Nanobody substitutions against a halobacterial polyketide cyclase

The target is a polyketide cyclase from Halobacteria, and the sequence used here may be one domain of the protein. The site spans several strands and their neighboring loops, with acidic, basic and hydrophobic side chains close together.

Target sequence: MVDERLTDGVRIGQLLASELSGNEGRLRSLTLADADPDVEPTPDGALAYRVVRGGENDGDLVAEAYVQPDRLRIEFVVAPDAAADAAGEADLRVRPKAVRPPRTLVFVEDGAQVKRALPAFEAVVDAIGEEQ

Starting nanobody (VHH): QVQLQESGGGLVQPGGSLRLSCAASGFTFRGYDMSWVRQAPGEGREWVSSIWGYRGSTYYADSVKGRFTIARDNVKNTLYLLMDSLKSDDTAVYYCAKISGSNKGDEYDYYWGQGTQVTVSS

Co-folded model of the target and the binder:
Amino acid sequence: MVDERLTDGVRIGQLLASELSGNEGRLRSLTLADADPDVEPTPDGALAYRVVRGGENDGDLVAEAYVQPDRLRIEFVVAPDAAADAAGEADLRVRPKAVRPPRTLVFVEDGAQVKRALPAFEAVVDAIGEEQ
Amino acid sequence: QVQLQESGGGLVQPGGSLRLSCAASGFTFRGYDMSWVRQAPGEGREWVSSIWGYRGSTYYADSVKGRFTIARDNVKNTLYLLMDSLKSDDTAVYYCAKISGSNKGDEYDYYWGQGTQVTVSS
């Protein structure tokens, strides 16, 4: 029997949210904000939740998670080069988003890739943690 | 479907002021980042300012910092650009923009309106 790949973007986003919100390690300073439990995916990506450092209501934005029908797109808004390097080393699809301020896009295209996105969050936390 | 309609442009003398407006519909306005982008004749698009959905953080191009103010009204679903101390270099069509999620190999896509002309001339 061949297991099906999990490519449902909403489900992939839920798996990542679970990895982030339960994290007691290097990512414990991150919390989820603005979560939409009823999010409907769109081809352009629908905002499912934000990842902030610090308190949910007044934390600093680290990333946003957008759901597309068949993947999750993570947009890192701080330390975009660190995010790109770490996600690339984890063999995830990475793209710059040529907006101002600049962002790094990391795509999680199946459920098996969810944990491979954690190094990008760790790299970003390390890059910004030296300012505290 | 995302719809954006700019207004408030016009002819103004150097040193003058204008307020641009952008009526937005077809998406949950308060949750998304919005930007102003401008284009002078024969030139590429130039980013002017952004305001995030998260906590309303604002960002400006160096060429407009201190003169322009971006603001949003999440009750009226309206984006604003308050322009003071206008210069001839500010002459352009100004577009309200919502950034698409698609990217790469392809350009990321903006949703934009039809634009509003700002002309700064003596």
């Amino acid at each position: 029997m061949v297991d099906e790949r999990l490519t449902d973007g909403v489900r992939i986003g839920q798996l990542l949210a679970s990895e982030l919100s339960g994290n007691e390690g290097r990512l414990r300073s991150l919390t989820l904000a603005d979560a939409d439990p009823d999010v409907e995916p769109t081809p352009d990506g629908a905002l499912a939740y934000r990842v902030v450092r610090g308190g949910e209501n007044d934390g600093d934005l680290v990333a946003e998670a957008y759901v597309q029908p068949d993947r999750l797109r993570i947009e890192f808004v701080v330390a975009p080069d660190a995010a790109a390097d770490a996600a690339g080393e984890a063999d995830l699809r990475v793209r710059p988003k040529a907006v101002r301020p600049p962002r790094t896009l990391v795509f999680v295209e199946d459920g098996a890739q969810v944990k491979r996105a954690l190094p990008a969050f760790e790299a970003v936390v390390d890059a910004i943690g030296e300012e505290q | 479907q995302v719809q954006l309609q700019e207004s408030g442009g016009g002819l103004v003398q150097p040193g003058g002021s204008l307020r641009l407006s952008c009526a937005a519909s077809g998406f949950t306005f308060r949750g998304y980042d919005m930007s102003w982008v401008r284009q002078a004749p024969g030139e590429g698009r130039e980013w002017v300012s952004s305001i995030w959905g998260y906590r309303g953080s604002t960002y400006y191009a160096d060429s407009v910092k201190g003169r322009f103010t971006i603001a949003r009204d999440n009750v009226k679903n309206t984006l604003y650009l308050l322009m003071d101390s206008l210069k001839s270099d500010d002459t352009a069509v100004y577009y309200c923009a919502k950034i698409s999620g698609s990217n790469k190999g392809d350009e990321y896509d903006y949703y934009w309106g039809q634009g509003t002309q700002v002309t700064v001339s003596s």

Every structure and outcome here is computed, and none has been measured. Residues are numbered sequentially along each chain, without an antibody numbering scheme. Each candidate is made from the current lead, the best design so far, and compared with it. The starting nanobody is the first lead.

1. What happens when G53F puts a phenyl ring on a glycine in the binder's CDR2? Prediction: The substitution is computed to be strongly unfavorable. Gly53 only grazes target Arg50, and with phenylalanine the nanobody cannot be placed with confidence. The position may lack room for a ring, or the loop may need glycine's backbone freedom.

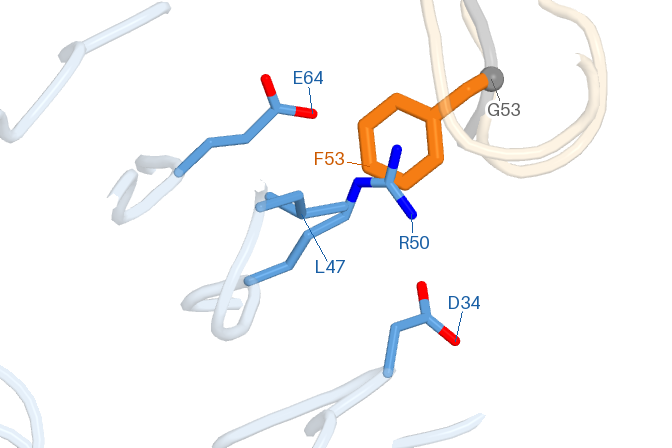
G53F is shown with the old residue in gray, the new one in orange, and target Asp34, Leu47, Arg50 and Glu64 in blue. In every panel, a dashed line is a polar contact in that particular model; the text goes by what most predictions agree on, which may be fewer bonds.

2. How does D33W, an acid exchanged for a large aromatic in CDR1, compare? Prediction: It comes out far behind. Asp33 lies near the like charge of target Glu64, but also forms a salt bridge with target Arg103. Tryptophan removes the charge behind both interactions and yields no reliable pose, suggesting that the lost bridge or added bulk outweighs any relief from repulsion.

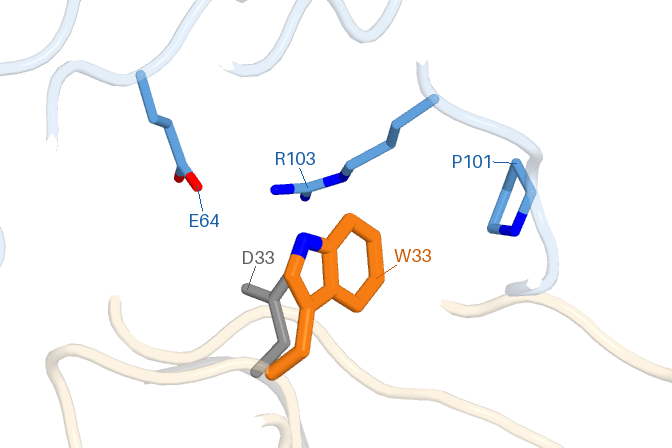
D33W is shown with target Glu64, Pro101 and Arg103.

3. What about the opposite kind of exchange, aromatic to acid, with Y54D in CDR2? Prediction: This candidate is predicted to bind much more weakly. Tyr54 rests against target Arg50, Val52, Gly59 and Leu61 and hydrogen bonds to the Gly59 backbone. The variant's placement is uncertain, but a short, charged side chain is probably ill suited to covering this partly hydrophobic patch.

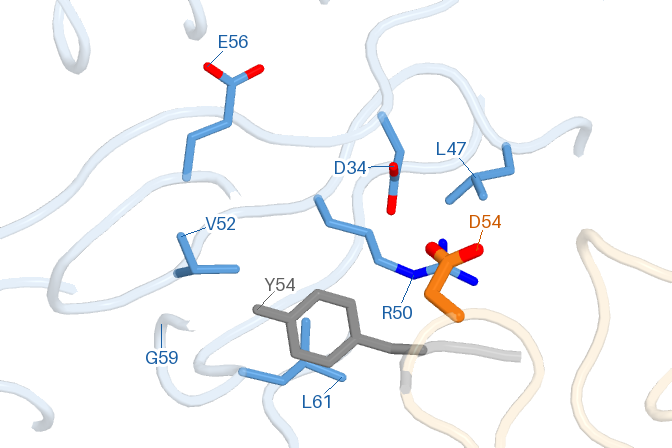
Y54D appears among target residues including Arg50, Val52, Gly59 and Leu61.

4. Suppose G31E adds an acid to CDR1, near target Arg50: what follows? Prediction: The candidate underperforms badly in silico. Gly31 hydrogen bonds to that arginine through its backbone, which requires no side chain. Glutamate could in principle pair with the arginine, yet no dependable complex emerges, perhaps because it crowds the site or changes the loop's shape.

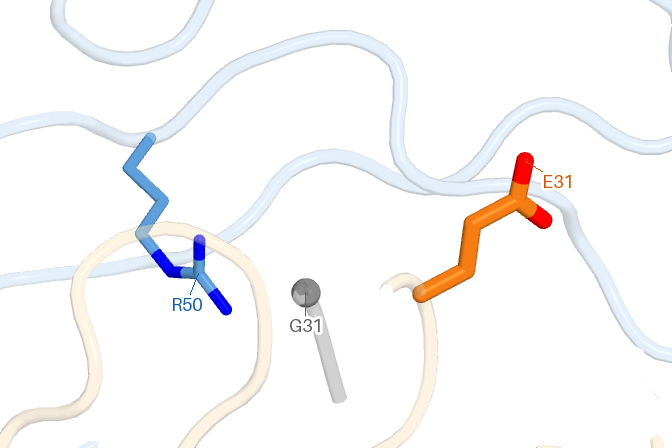
G31E is shown beside target Arg50.

5. What does Y108W do by enlarging an aromatic side chain in CDR3? Prediction: The modelled interface improves, and Y108W is carried forward. Tyr108 lies against target Lys97 and Ala98 and hydrogen bonds to the Ala98 backbone, whereas Trp108 only brushes Ala98. However, binder Asp109 now packs against Ala98 and forms a backbone-to-backbone hydrogen bond with it. The benefit may therefore come from how the neighboring residue settles.

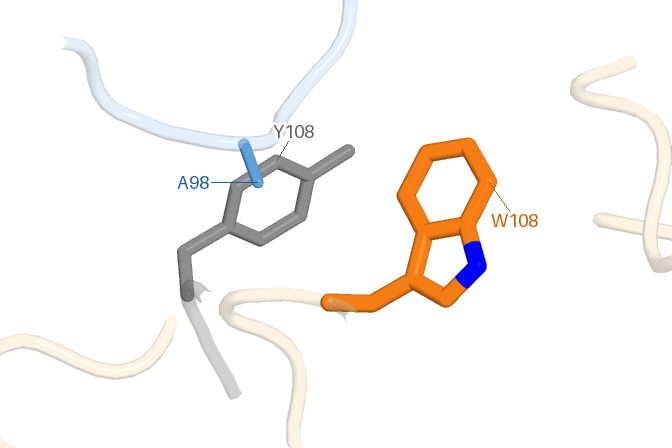
Y108W is shown beside target Ala98.

6. How does CDR1 respond to Y32N, which trades a ring for a small amide? Prediction: The candidate is about level in silico, so the current lead stays. Tyr32 hydrogen bonds to the backbone of target Gly45, while Asn32 makes no lasting contact. Binder Trp52 also shifts its packing from target Leu61 and Val77 to Pro101 and Arg103, so gains and losses may roughly cancel.

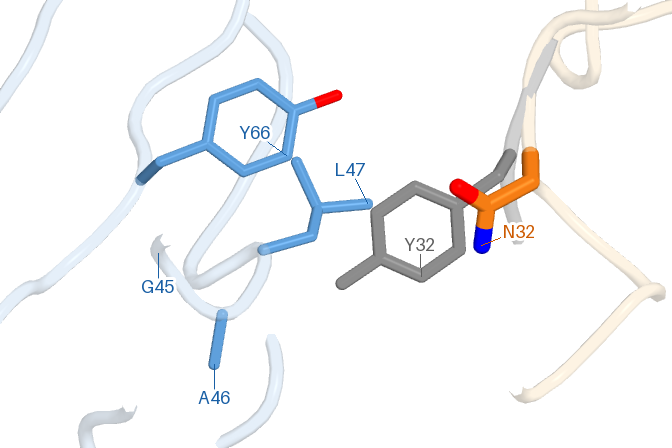
Y32N appears with target Gly45, Ala46, Leu47 and Tyr66.

7. Can an aliphatic side chain stand in for an aromatic one, as with Y110L in CDR3? Prediction: The substitution is computed to be highly unfavorable. Tyr110 packs against target Val99 and hydrogen bonds to the backbone of target Arg100. With leucine, the binding arrangement is unresolved. Hydrophobicity alone seems insufficient, since leucine lacks both tyrosine's reach and its hydroxyl.

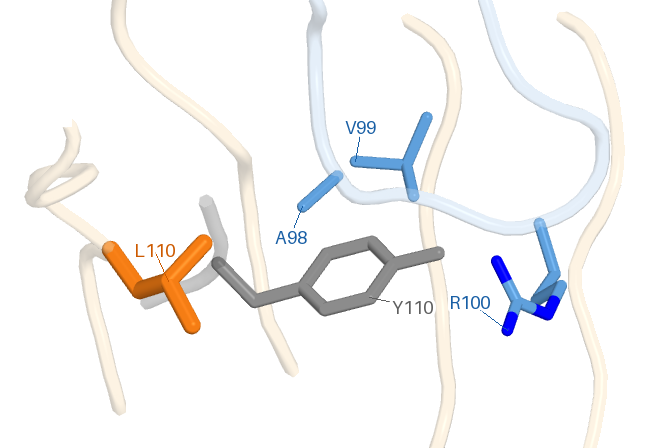
Y110L is shown with target Ala98, Val99 and Arg100.

8. What if S102M replaces a small polar CDR3 residue with a longer, nonpolar one? Prediction: The candidate is predicted to bind more tightly, and S102M joins Y108W in the current lead. Ser102 hydrogen bonds to target Asp44 through its backbone and side chain, whereas Met102 packs against it. Binder Gly101 gains a backbone hydrogen bond to target Arg73, and Trp108 settles onto target Ala98. A better-seated CDR3 plausibly repays the lost bonds.

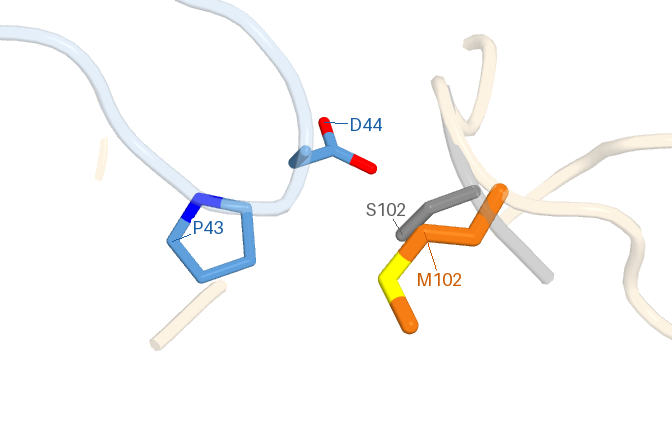
S102M is shown with target Pro43 and Asp44.

9. Does one extra methylene matter when D109E keeps the same charge in CDR3? Prediction: This candidate falls far behind the current lead. Asp109 forms a salt bridge with target Arg95, packs against target Lys97 and Ala98, and bonds to the Ala98 backbone through both its own backbone and its side chain. Glutamate gives no trustworthy pose. These interactions may depend on aspartate's exact length.

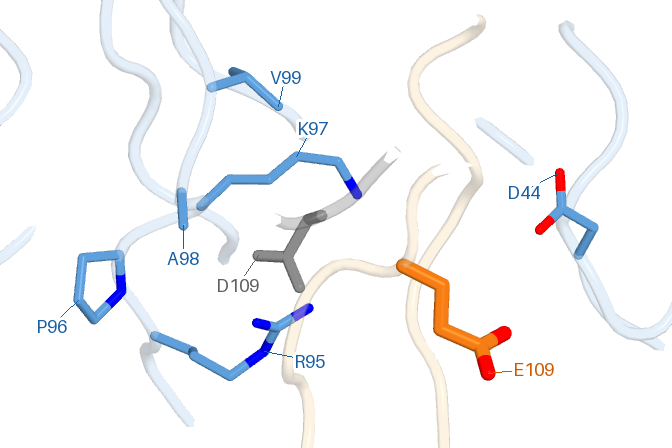
D109E appears with target Asp44 and the stretch from Arg95 to Val99.

10. What comes of revisiting binder position 108 with W108P? Prediction: The modelled interface deteriorates, and tryptophan stays. In the current lead, Trp108 lies along target Ala98, Val99 and Arg100, while Pro108 contacts Lys97 instead. Binder Asp109 also loses its salt bridge to target Arg95, its packing against Lys97 and its backbone pairing with Ala98. Proline's constrained backbone may pull this neighbor out of position.

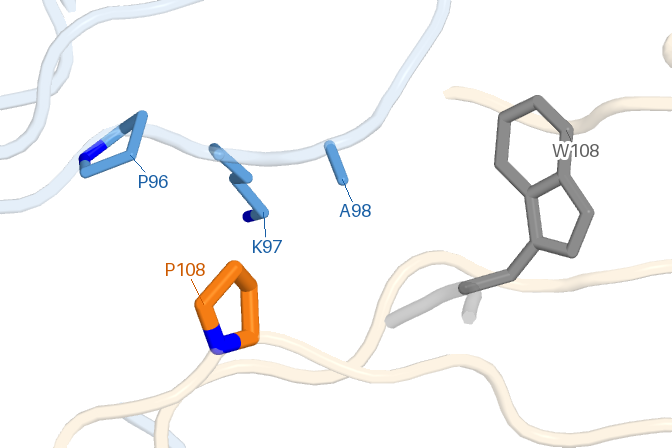
W108P is shown with target Pro96, Lys97 and Ala98.

11. How does a flexible chain fare in place of a CDR2 ring, with Y59M? Prediction: It underperforms in silico by a wide margin. Tyr59 sits against target Pro101, and the methionine variant has no convincing placement. Aromatic faces often stack well on proline, so the flat ring is likely what this contact needs.

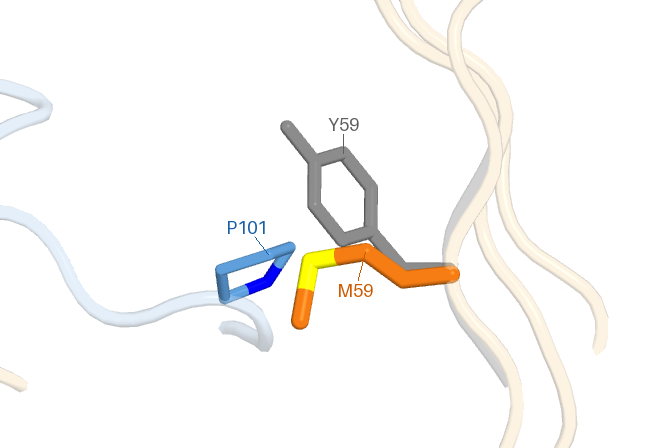
Y59M is shown beside target Pro101.

12. What is the effect of Y111T, which keeps a hydroxyl in CDR3 on a smaller side chain? Prediction: Binding is predicted to be much weaker. Tyr111 hydrogen bonds to target Asp44, and with threonine the complex cannot be modelled confidently. Losing the ring, the hydroxyl's reach or both could be responsible, and this candidate alone cannot separate them.

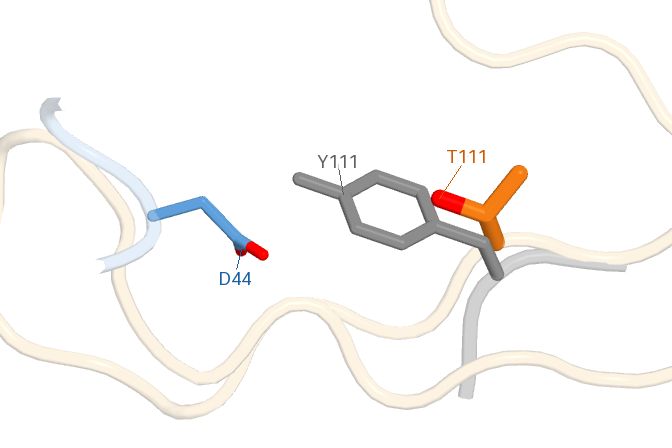
Y111T is shown beside target Asp44.

13. What happens when I99Q makes a hydrophobic CDR3 position polar? Prediction: The candidate comes out far ahead, and I99Q enters the current lead alongside Y108W and S102M. Binder Ile99 packs against target Lys97 and Val99. Gln99 keeps the valine contact and hydrogen bonds to the lysine. Glutamine appears to suit this mixed surface, offering methylene groups for packing and a neutral amide for bonding.

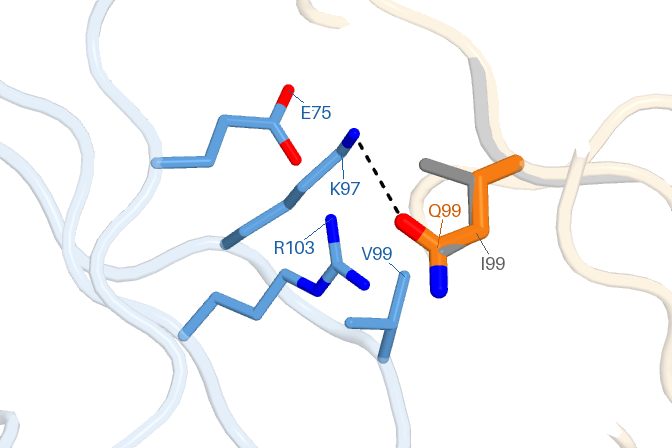
I99Q appears with target Glu75, Lys97, Val99 and Arg103.

14. And if Q99R makes that same side chain longer and positively charged? Prediction: The substitution is computed to be very unfavorable, so glutamine stays. Gln99 bonds to target Lys97 and rests on target Val99, whereas arginine leaves the pose in doubt. Although target acids lie nearby, arginine may be too large here or be repelled by target Lys97, Arg73 and Arg103.

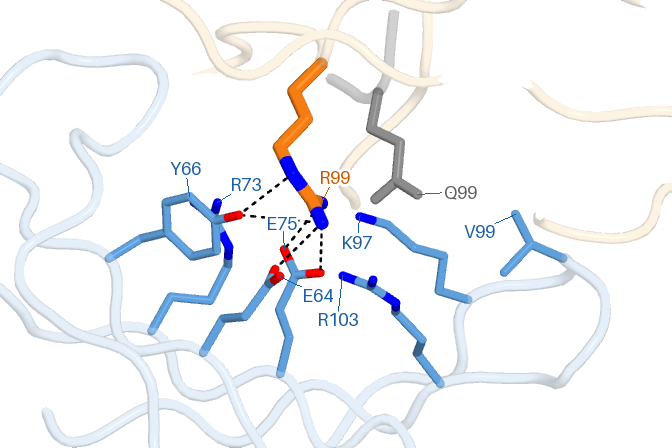
Q99R is shown among target residues including Glu64, Arg73, Glu75, Lys97, Val99 and Arg103.

15. What does Y111F do by keeping the CDR3 ring and dropping its hydroxyl? Prediction: The change is computed to be roughly neutral and is not carried forward. Phe111 retains tyrosine's packing against target Asp44 but loses the hydrogen bond. Binder Gln99 gains packing against target Lys97, while the backbones of binder Ser100 and Gly101 lose their bonds to target Lys97 and Arg73, respectively. Taken with Y111T, this suggests that the ring matters more than the hydroxyl.

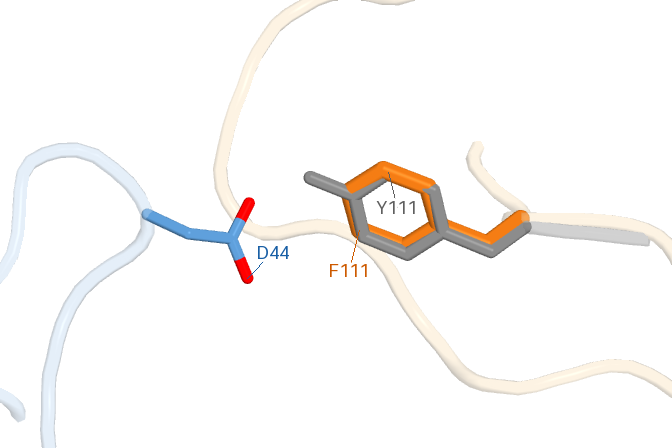
Y111F is shown beside target Asp44.

16. How does CDR2 position 54 take a positive charge, with Y54K? Prediction: The candidate greatly underperforms in silico. Tyr54 still covers target Arg50, Val52, Gly59 and Leu61 and bonds to the Gly59 backbone, while lysine produces no reliable arrangement. Because aspartate also fares poorly, loss of the tyrosine is a simpler explanation than the sign of the charge.

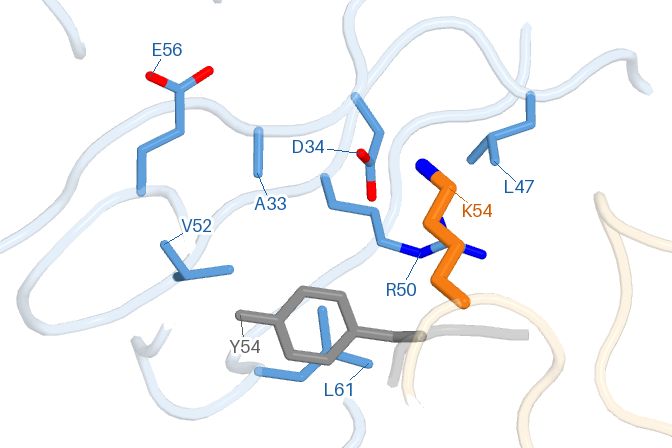
Y54K appears among target residues including Arg50, Val52, Glu56 and Leu61.

17. What results from D109W, which places a second tryptophan beside Trp108 in CDR3? Prediction: The modelled interface deteriorates sharply. Asp109 packs against target Lys97 and Ala98 and bonds to the Ala98 backbone, whereas Trp109 finds no consistent partner. Binder Trp47 loses its bond to the target Arg100 backbone, Gly101 its bond to target Arg73, and Trp108 its packing against target Ala98. As with glutamate, a larger residue seems unable to reproduce aspartate's fit.

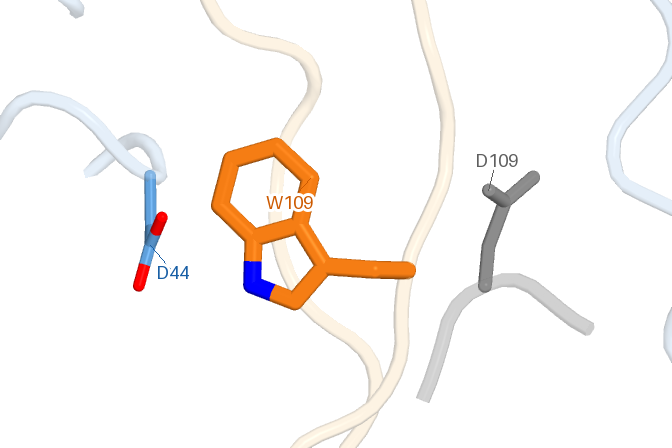
D109W is shown with target Asp44.

The best design overall is candidate 13, which carries I99Q/S102M/Y108W. It comes out far ahead of the starting nanobody in the prediction, and its interface is modelled with confidence.

Final sequence: QVQLQESGGGLVQPGGSLRLSCAASGFTFRGYDMSWVRQAPGEGREWVSSIWGYRGSTYYADSVKGRFTIARDNVKNTLYLLMDSLKSDDTAVYYCAKQSGMNKGDEWDYYWGQGTQVTVSS

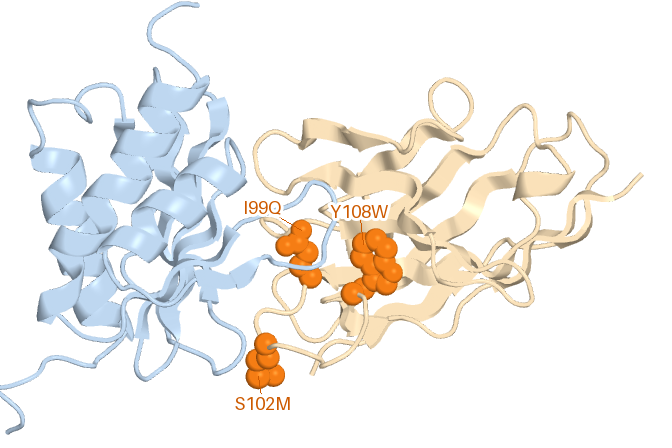
The whole final complex is shown with the target in pale blue, the binder in pale orange and the side chains that differ from the start as orange spheres.

What, then, does this target want from a binder? The predictions favor a CDR3 fitted closely to the target loop from Lys97 to Arg100. That means a neutral amide at binder position 99, a large aromatic at 108, a short aspartate at 109 and tyrosine at 110. Around target Asp44, they favor methionine at binder position 102 and an aromatic ring at 111, whose hydroxyl appears dispensable. Binder Lys98 also forms a salt bridge with Asp44, though no candidate tests it.

Outside CDR3, the predictions favor keeping binder Tyr54 on the patch around target Val52 and Leu61, Tyr59 against target Pro101, and Asp33 paired with target Arg103. Binder position 32 is more forgiving and accepts asparagine. Binder Trp47, Ser50, Trp52 and Arg55 also contact the target, but their alternatives are unexplored.

The predictions argue against replacing binder Gly31 or Gly53 with large side chains, removing the rings at 54, 59, 110 or 111, enlarging Asp33 or Asp109, and placing arginine at 99 or proline at 108. At this site, they favor matching a side chain's length and shape as carefully as its charge.